User: A leucine on one of the target's helices lies against several nanobody side chains at once. The target is an HTH cro/C1-type domain-containing protein, and these are the sequences, numbered sequentially along each chain rather than by an antibody scheme.

Target: MALKTRMKEYRARYQMSQEDLAGLVGVRRETIGNLEKGRYNPSLKLAMDIARVFETTVEELFWFTEE

Starting nanobody: QVQLVESGGGLVQAGGSLRLSCAASGRTEDIFIVGWFRQAPGKEREIVGAIIWSNGITYYADSVRGRVTISRDYAQNTVYLQMNSLKPEDTAVYYCAARLPSGFGIYEEPGAYDYWGQGTQVTVSS

The two are predicted to dock like this:
């Protein structure tokens, strides 16, 4: 199961850098970068906070696929 | 250290406008986000809106969207909250707060902010 995300798409809509998003949800920029690359599964809290920033749902932002 | 001082509060009639100021001093280069919060009697402190220090991008709570504007004067290290079409339910103590890059939690949570002003009272009469 591989994590997929629309975070890059949503960041572009809001003209938001990785550093901006990291600051809004209180993590390091590298955490956002690795999450966008699907390198780890976010905590529930982090996923919900990101969804709240983008005014959308966790399910719109994240899903898993078969590898 | 960062110090924040709010000003501009007062009594205003419903439908009126008011501009609050938040003057920042100290290590202001460390500020990442400035948030405006408010607390009505008997209620929890809630976000009004926020501005990212470096690029001026702003965020607003649904309850005030379209009626408030947050801006920054980079030369004076001051953040403003312009409030229009004020309603009696906007009556509260208004606080500015600063969040450093190392802060934890989402920008809407008061606990995510490192420095706070003392607050300024806004009272909206009907």
């Amino acid at each position: 199961m591989a994590l997929k995300t629309r975070m890059k798409e949503y960041r572009a809509r809001y003209q938001m850098s990785q550093e901006d998003l990291a600051g809004l949800v209180g993590v390091r920029r590298e955490t956002i970068g690795n999450l966008e690359k699907g390198r780890y599964n976010p905590s529930l809290k982090l996923a919900m906070d990101i969804a709240r920033v983008f005014e959308t749902t966790v399910e719109e932002l994240f899903w898993f696929t078969e590898e | 250290q960062v110090q924040l001082v709010e000003s501009g509060g007062g009594l205003v009639q419903a439908g009126g406008s008011l501009r609050l100021s938040c003057a920042a001093s100290g290590r202001t280069e460390d500020i990442f986000i400035v948030g405006w919060f408010r607390q009505a009697p008997g209620k929890e402190r809630e976000i009004v809106g926020a501005i990212i220090w470096s690029n001026g991008i702003t965020y607003y709570a649904d309850s005030v969207r379209g009626r408030v504007t947050i801006s920054r004067d980079y030369a004076q290290n001051t953040v403003y909250l312009q409030m229009n079409s004020l309603k009696p339910e906007d009556t509260a103590v208004y606080y500015c707060a600063a969040r450093l890059p190392s802060g934890f939690g989402i920008y809407e949570e008061p606990g995510a902010y490192d420095y706070w002003g003392q607050g300024t009272q806004v009272t909206v009469s009907s």

How do they meet?

Model: That leucine is the target's L24, contacted by the nanobody's I33, Y59 and Y107. Nearby, the nanobody's F32 and R99 meet target G23, while I52 and N55 meet target D20. On another target helix, D49, R52 and V53 support the nanobody's I106. All structures and outcomes here are model predictions, untested by experiment. Each trial makes swaps in the incumbent, the best nanobody so far, and is compared with it.

User: The first trial is F32H+G105Y. F32 in CDR1 rests on target G23, and G105 in CDR3 grazes target L24, V25 and G26. What happens?

Model: The modelled interface deteriorates, and the nanobody has no reliable placement. Histidine is more polar than phenylalanine, and tyrosine needs far more room than glycine. Either could be responsible.

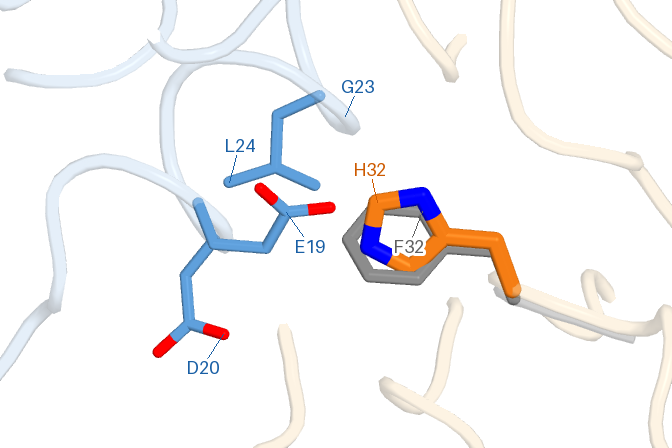
F32H near target E19, D20, G23 and L24, with the old side chain gray, the new one orange and target residues blue. Only one of the repeated predictions is pictured each time, with dashes for its possible hydrogen bonds; the discussion ignores those that don't recur across predictions.

User: What about R99W+G105I? R99, in CDR3, hydrogen-bonds to the backbone of target G23, and G105 skims target L24 through G26.

Model: Predicted binding is weaker, with no dependable pose. Tryptophan may be unable to reproduce arginine's hydrogen bond, and isoleucine may crowd the loop, but the pair doesn't separate these effects.

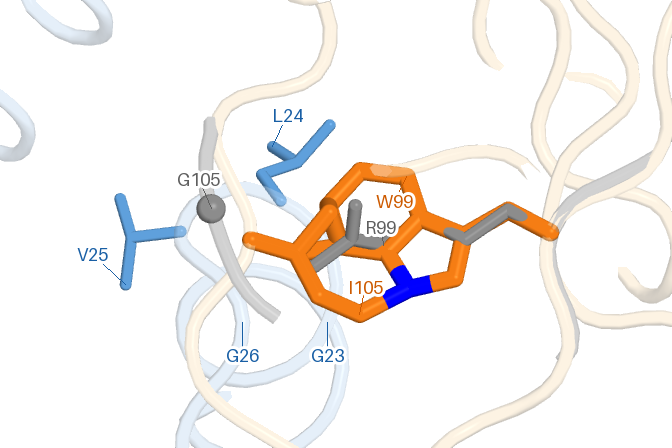
R99W+G105I laid onto the earlier design's pose, beside target G23, L24, V25 and G26.

User: Next is F104Y+E108D, both in CDR3. F104 brushes target G26, while E108 lies against target R52 and forms a salt bridge with it.

Model: The modelled interface is about as good as before, so the incumbent stays. Y104 makes no lasting target contact. D108 keeps the salt bridge but loses the packing, and the nanobody's E109 also pairs with R52. Preserving the charge attraction may be why little changes.

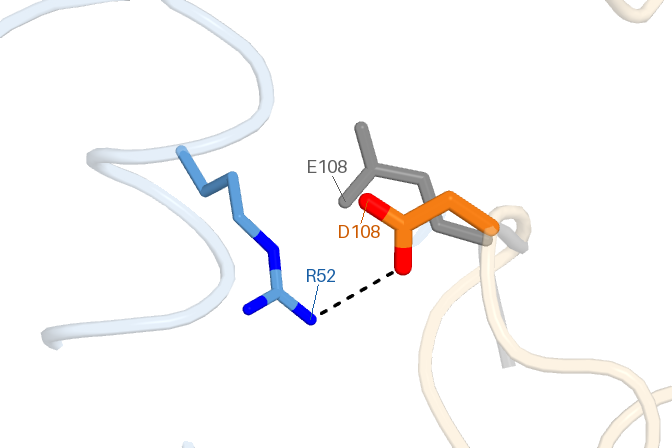
E108D beside target R52.

User: How does I33Y fare? I33, in CDR1, sits against target L24.

Model: It makes predicted binding weaker and leaves the pose uncertain. A large ring with a hydroxyl probably fits poorly where a compact hydrocarbon side chain meets the leucine.

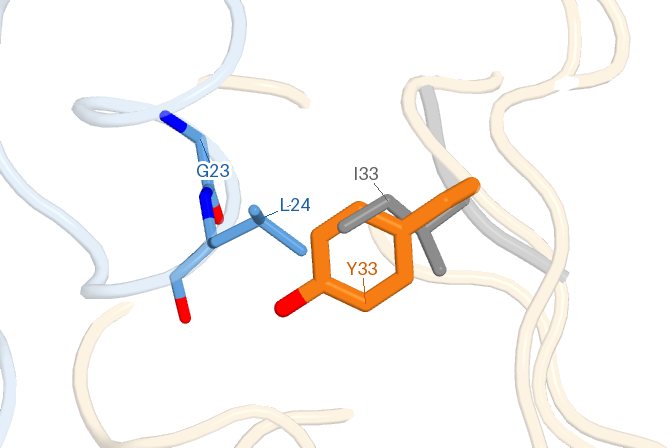
I33Y laid onto the earlier design's pose, near target G23 and L24.

User: And R99D, at the arginine that bonds to the backbone of target G23?

Model: The modelled interface deteriorates, and no convincing pose emerges. Aspartate is short and cannot donate a hydrogen bond to a backbone carbonyl, so losing that link is a plausible cause.

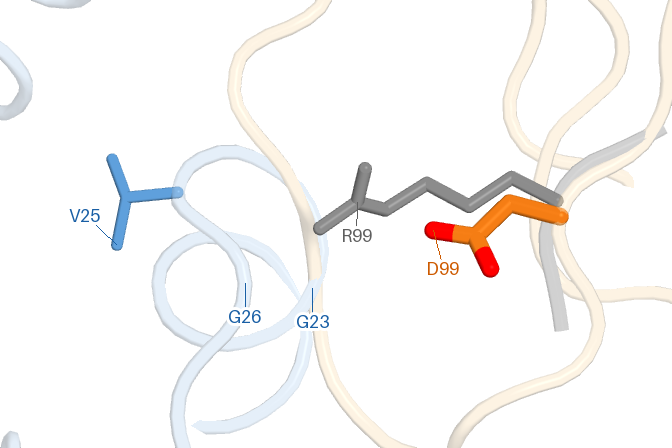
R99D laid onto the earlier design's pose, near target G23, V25 and G26.

User: R99I+P101D changes the same G23-bonding arginine, plus a CDR3 proline with no consistent target contact. What is the result?

Model: Weaker predicted binding, without a trustworthy placement. Isoleucine's side chain cannot hydrogen-bond, and removing proline may loosen the loop. All three R99 replacements are consistent with a need for arginine's long reach to the backbone, though only R99D isolates the position.

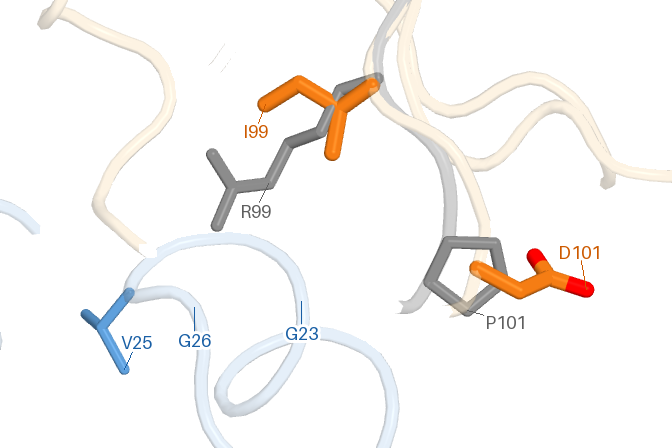
R99I+P101D laid onto the earlier design's pose, near target G23, V25 and G26.

User: What does F104D do, given F104's glancing contact with target G26?

Model: Predicted binding is essentially unchanged, and the swap isn't kept. D104 brushes G26 just as lightly. Trading a ring for an acid with so little effect suggests that this side chain lies at the edge of the interface.

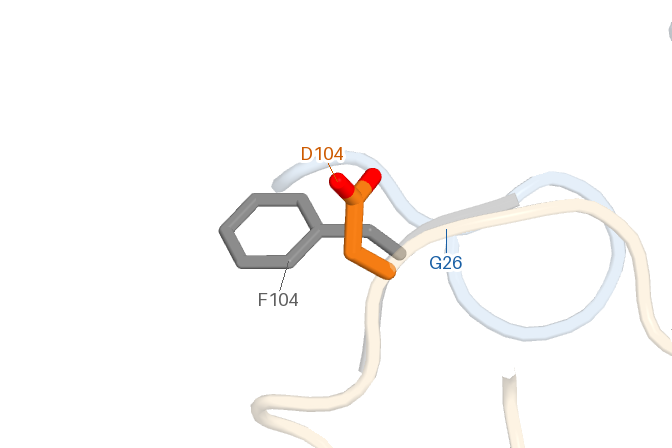
F104D beside target G26.

User: Now E108D alone, at the glutamate that both leans on target R52 and pairs with its charge?

Model: The modelled interface holds level, and the incumbent stays. The shorter acid still forms the salt bridge, without the packing. Apparently either acid serves about equally well.

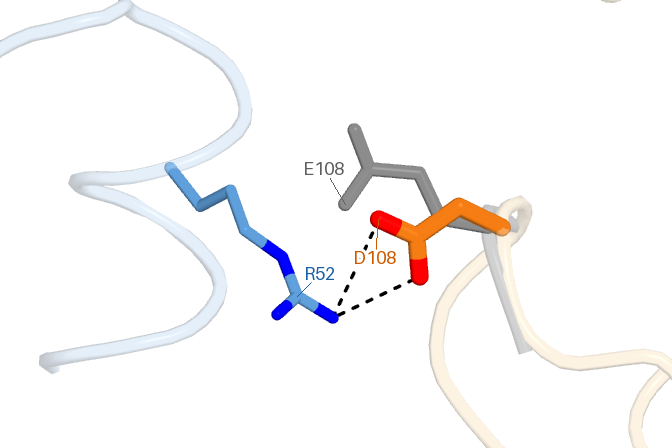
E108D next to target R52.

User: Then comes Y107F in CDR3. Y107 contacts target L24 and V53, and its backbone hydrogen-bonds to the backbone of L24.

Model: The modelled interface improves, and this becomes the incumbent. F107 keeps the same contacts, so they don't explain the gain. Only the hydroxyl is gone, and a purely nonpolar ring may sit more comfortably against leucine and valine.

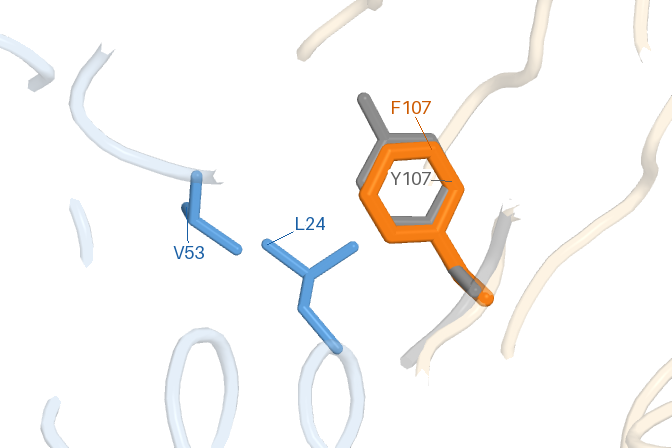
Y107F against target L24 and V53.

User: With F107 in place, what about I33E, at the isoleucine resting on target L24?

Model: Predicted binding is much weaker, and the nanobody has no settled pose. Burying a charge against leucine is likely to be costly. Together with I33Y, this suggests that the position needs a modestly sized nonpolar side chain.

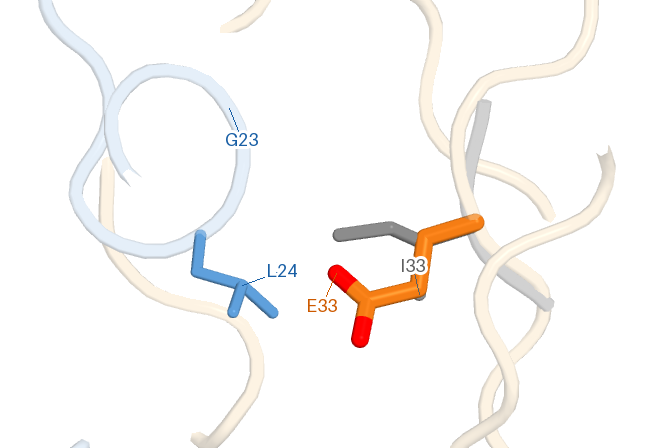
I33E laid onto the earlier design's pose, near target G23 and L24.

User: And G105Q, at the glycine that skims target L24, V25 and G26?

Model: Here the modelled interface deteriorates, with the placement in doubt. Glycine's light contact may reflect a close approach that leaves no room for a side chain.

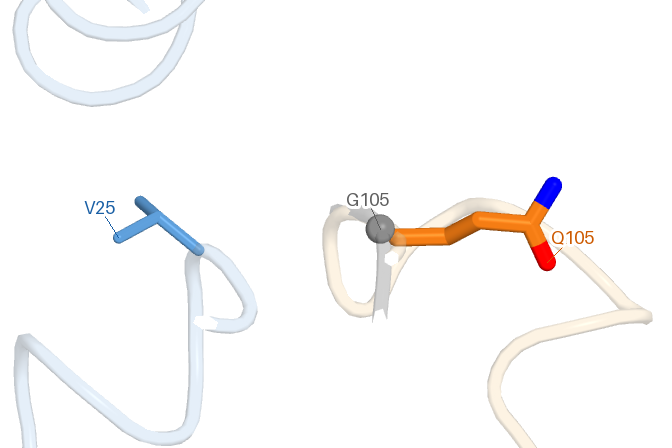
G105Q near target V25.

User: S102H+F104K changes two CDR3 residues. S102 has no regular target contact, and F104 just reaches target G26. How does it compare?

Model: Predicted binding is stronger, and both swaps join F107 in the incumbent. H102 still makes no regular contact, and K104 only grazes G26, so the contacts offer no explanation. Loop shape or overall charge might matter, but neither swap can be credited alone.

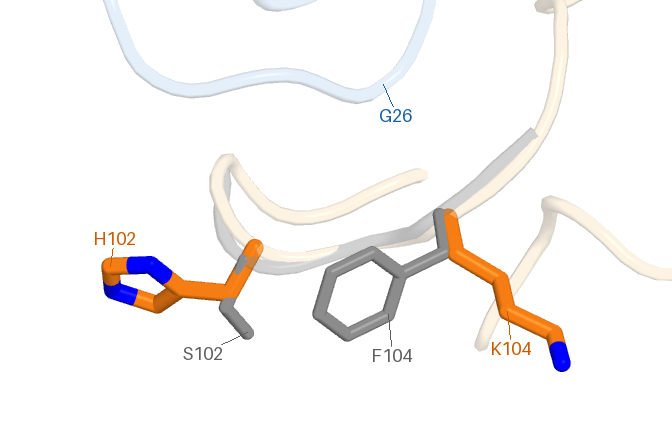
S102H+F104K with target G26.

User: What happens with G105M, where glycine passes lightly over target L24 through G26?

Model: The modelled interface deteriorates sharply, and no pose is well supported. Methionine is flexible and nonpolar, so glutamine's polarity is unlikely to be the whole problem here. Bulk is the more likely one.

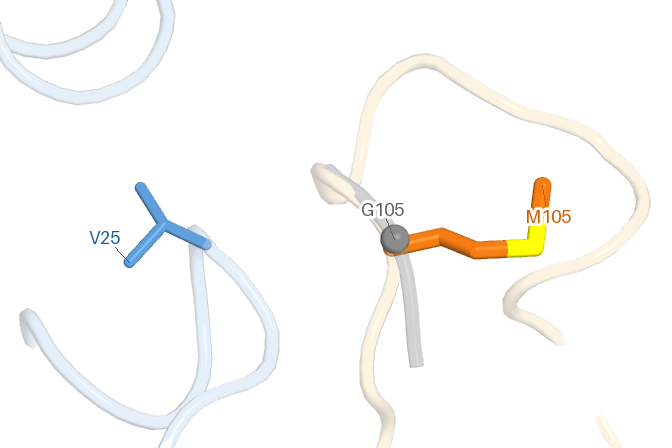
G105M laid onto the earlier design's pose, near target V25.

User: And G105V, putting a shorter, branched side chain beside that same stretch of target?

Model: Much weaker predicted binding follows, again without a reliable pose. Every variant that replaces G105 fares worse, whether the newcomer is polar, aliphatic or aromatic. The loop probably needs glycine's small size, its backbone freedom, or both.

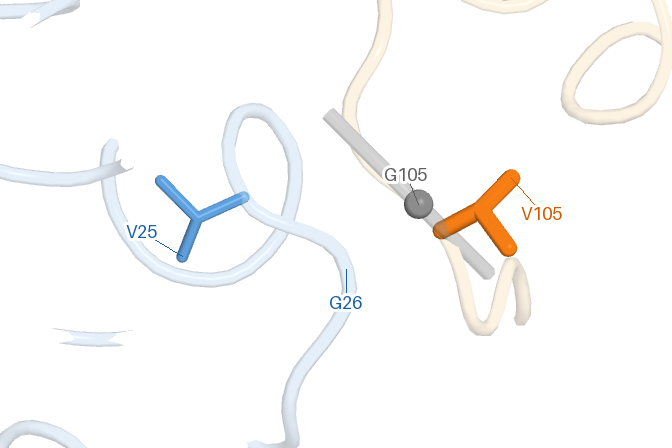
G105V near target V25 and G26.

User: What about E108L? The glutamate has both its packing and its salt bridge with target R52.

Model: The modelled interface improves greatly, and L108 is carried into the incumbent. Leucine lies against R52, while the nanobody's E109 picks up the salt bridge. Arginine has a hydrocarbon stem and a charged tip, and the two neighbours may now each serve one part. The E109 bridge also appears with F104Y+E108D, without a gain, so leucine's nonpolar contact probably matters.

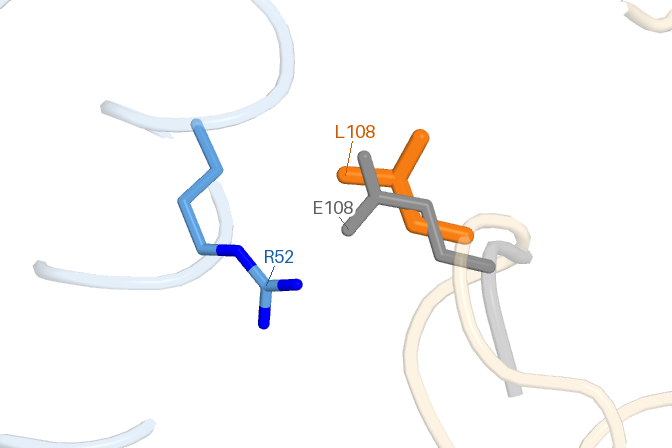
E108L against target R52.

User: How about Y59L+P101D? In this incumbent, Y59 in CDR2 only brushes target E55, and P101 has no persistent target contact.

Model: Predicted binding is far weaker, so neither swap is kept. L59 nestles against target Y14, M16 and L24, the nanobody's H102 now meets target G23, and D101 makes no lasting contact. These added contacts don't account for the loss. Removing the tyrosine ring or the proline's rigidity could be responsible, but neither is tried alone.

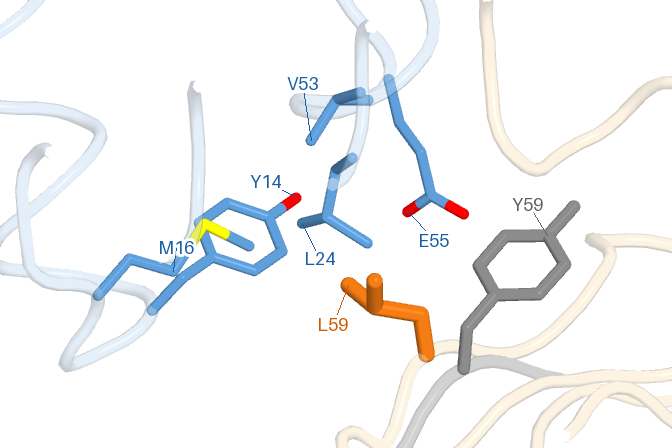
Y59L among target Y14, M16, L24, V53 and E55.

User: Which design comes out best overall?

Model: The one carrying S102H+F104K+Y107F+E108L. Its predicted binding is much stronger than that of the starting nanobody, although confidence in its modelled interface is only moderate.

Final nanobody: QVQLVESGGGLVQAGGSLRLSCAASGRTEDIFIVGWFRQAPGKEREIVGAIIWSNGITYYADSVRGRVTISRDYAQNTVYLQMNSLKPEDTAVYYCAARLPHGKGIFLEPGAYDYWGQGTQVTVSS

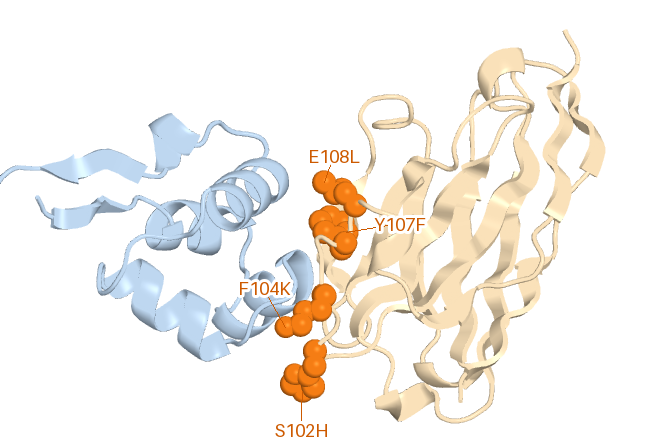
The whole final complex, with the target pale blue, the nanobody pale orange and the side chains that differ from the start as orange spheres.

User: What does this target want from a binder?

Model: The predictions favor nonpolar cover for target L24, supplied by the nanobody's I33, I52 and F107, with F107 also making a backbone hydrogen bond. Phenylalanine is preferred to tyrosine at 107. Beside this patch, they favor R99 bonding to the backbone of target G23, and glycine at 105, where the loop passes close to the target. At target R52, they favor leucine at 108, with E109 providing the opposite charge.

The nanobody's F32 on target G23, N55 on D20, I57 on M16, R65 on E55, and I106 on D49 and R52 also support the modelled interface, though no trial isolates their contributions. Position 104 accepts varied side chains, and H102 with K104 is favored as a pair.

The predictions argue against a large ring or an acid at 33, giving up R99, adding bulk at 105, and combining Y59L with P101D.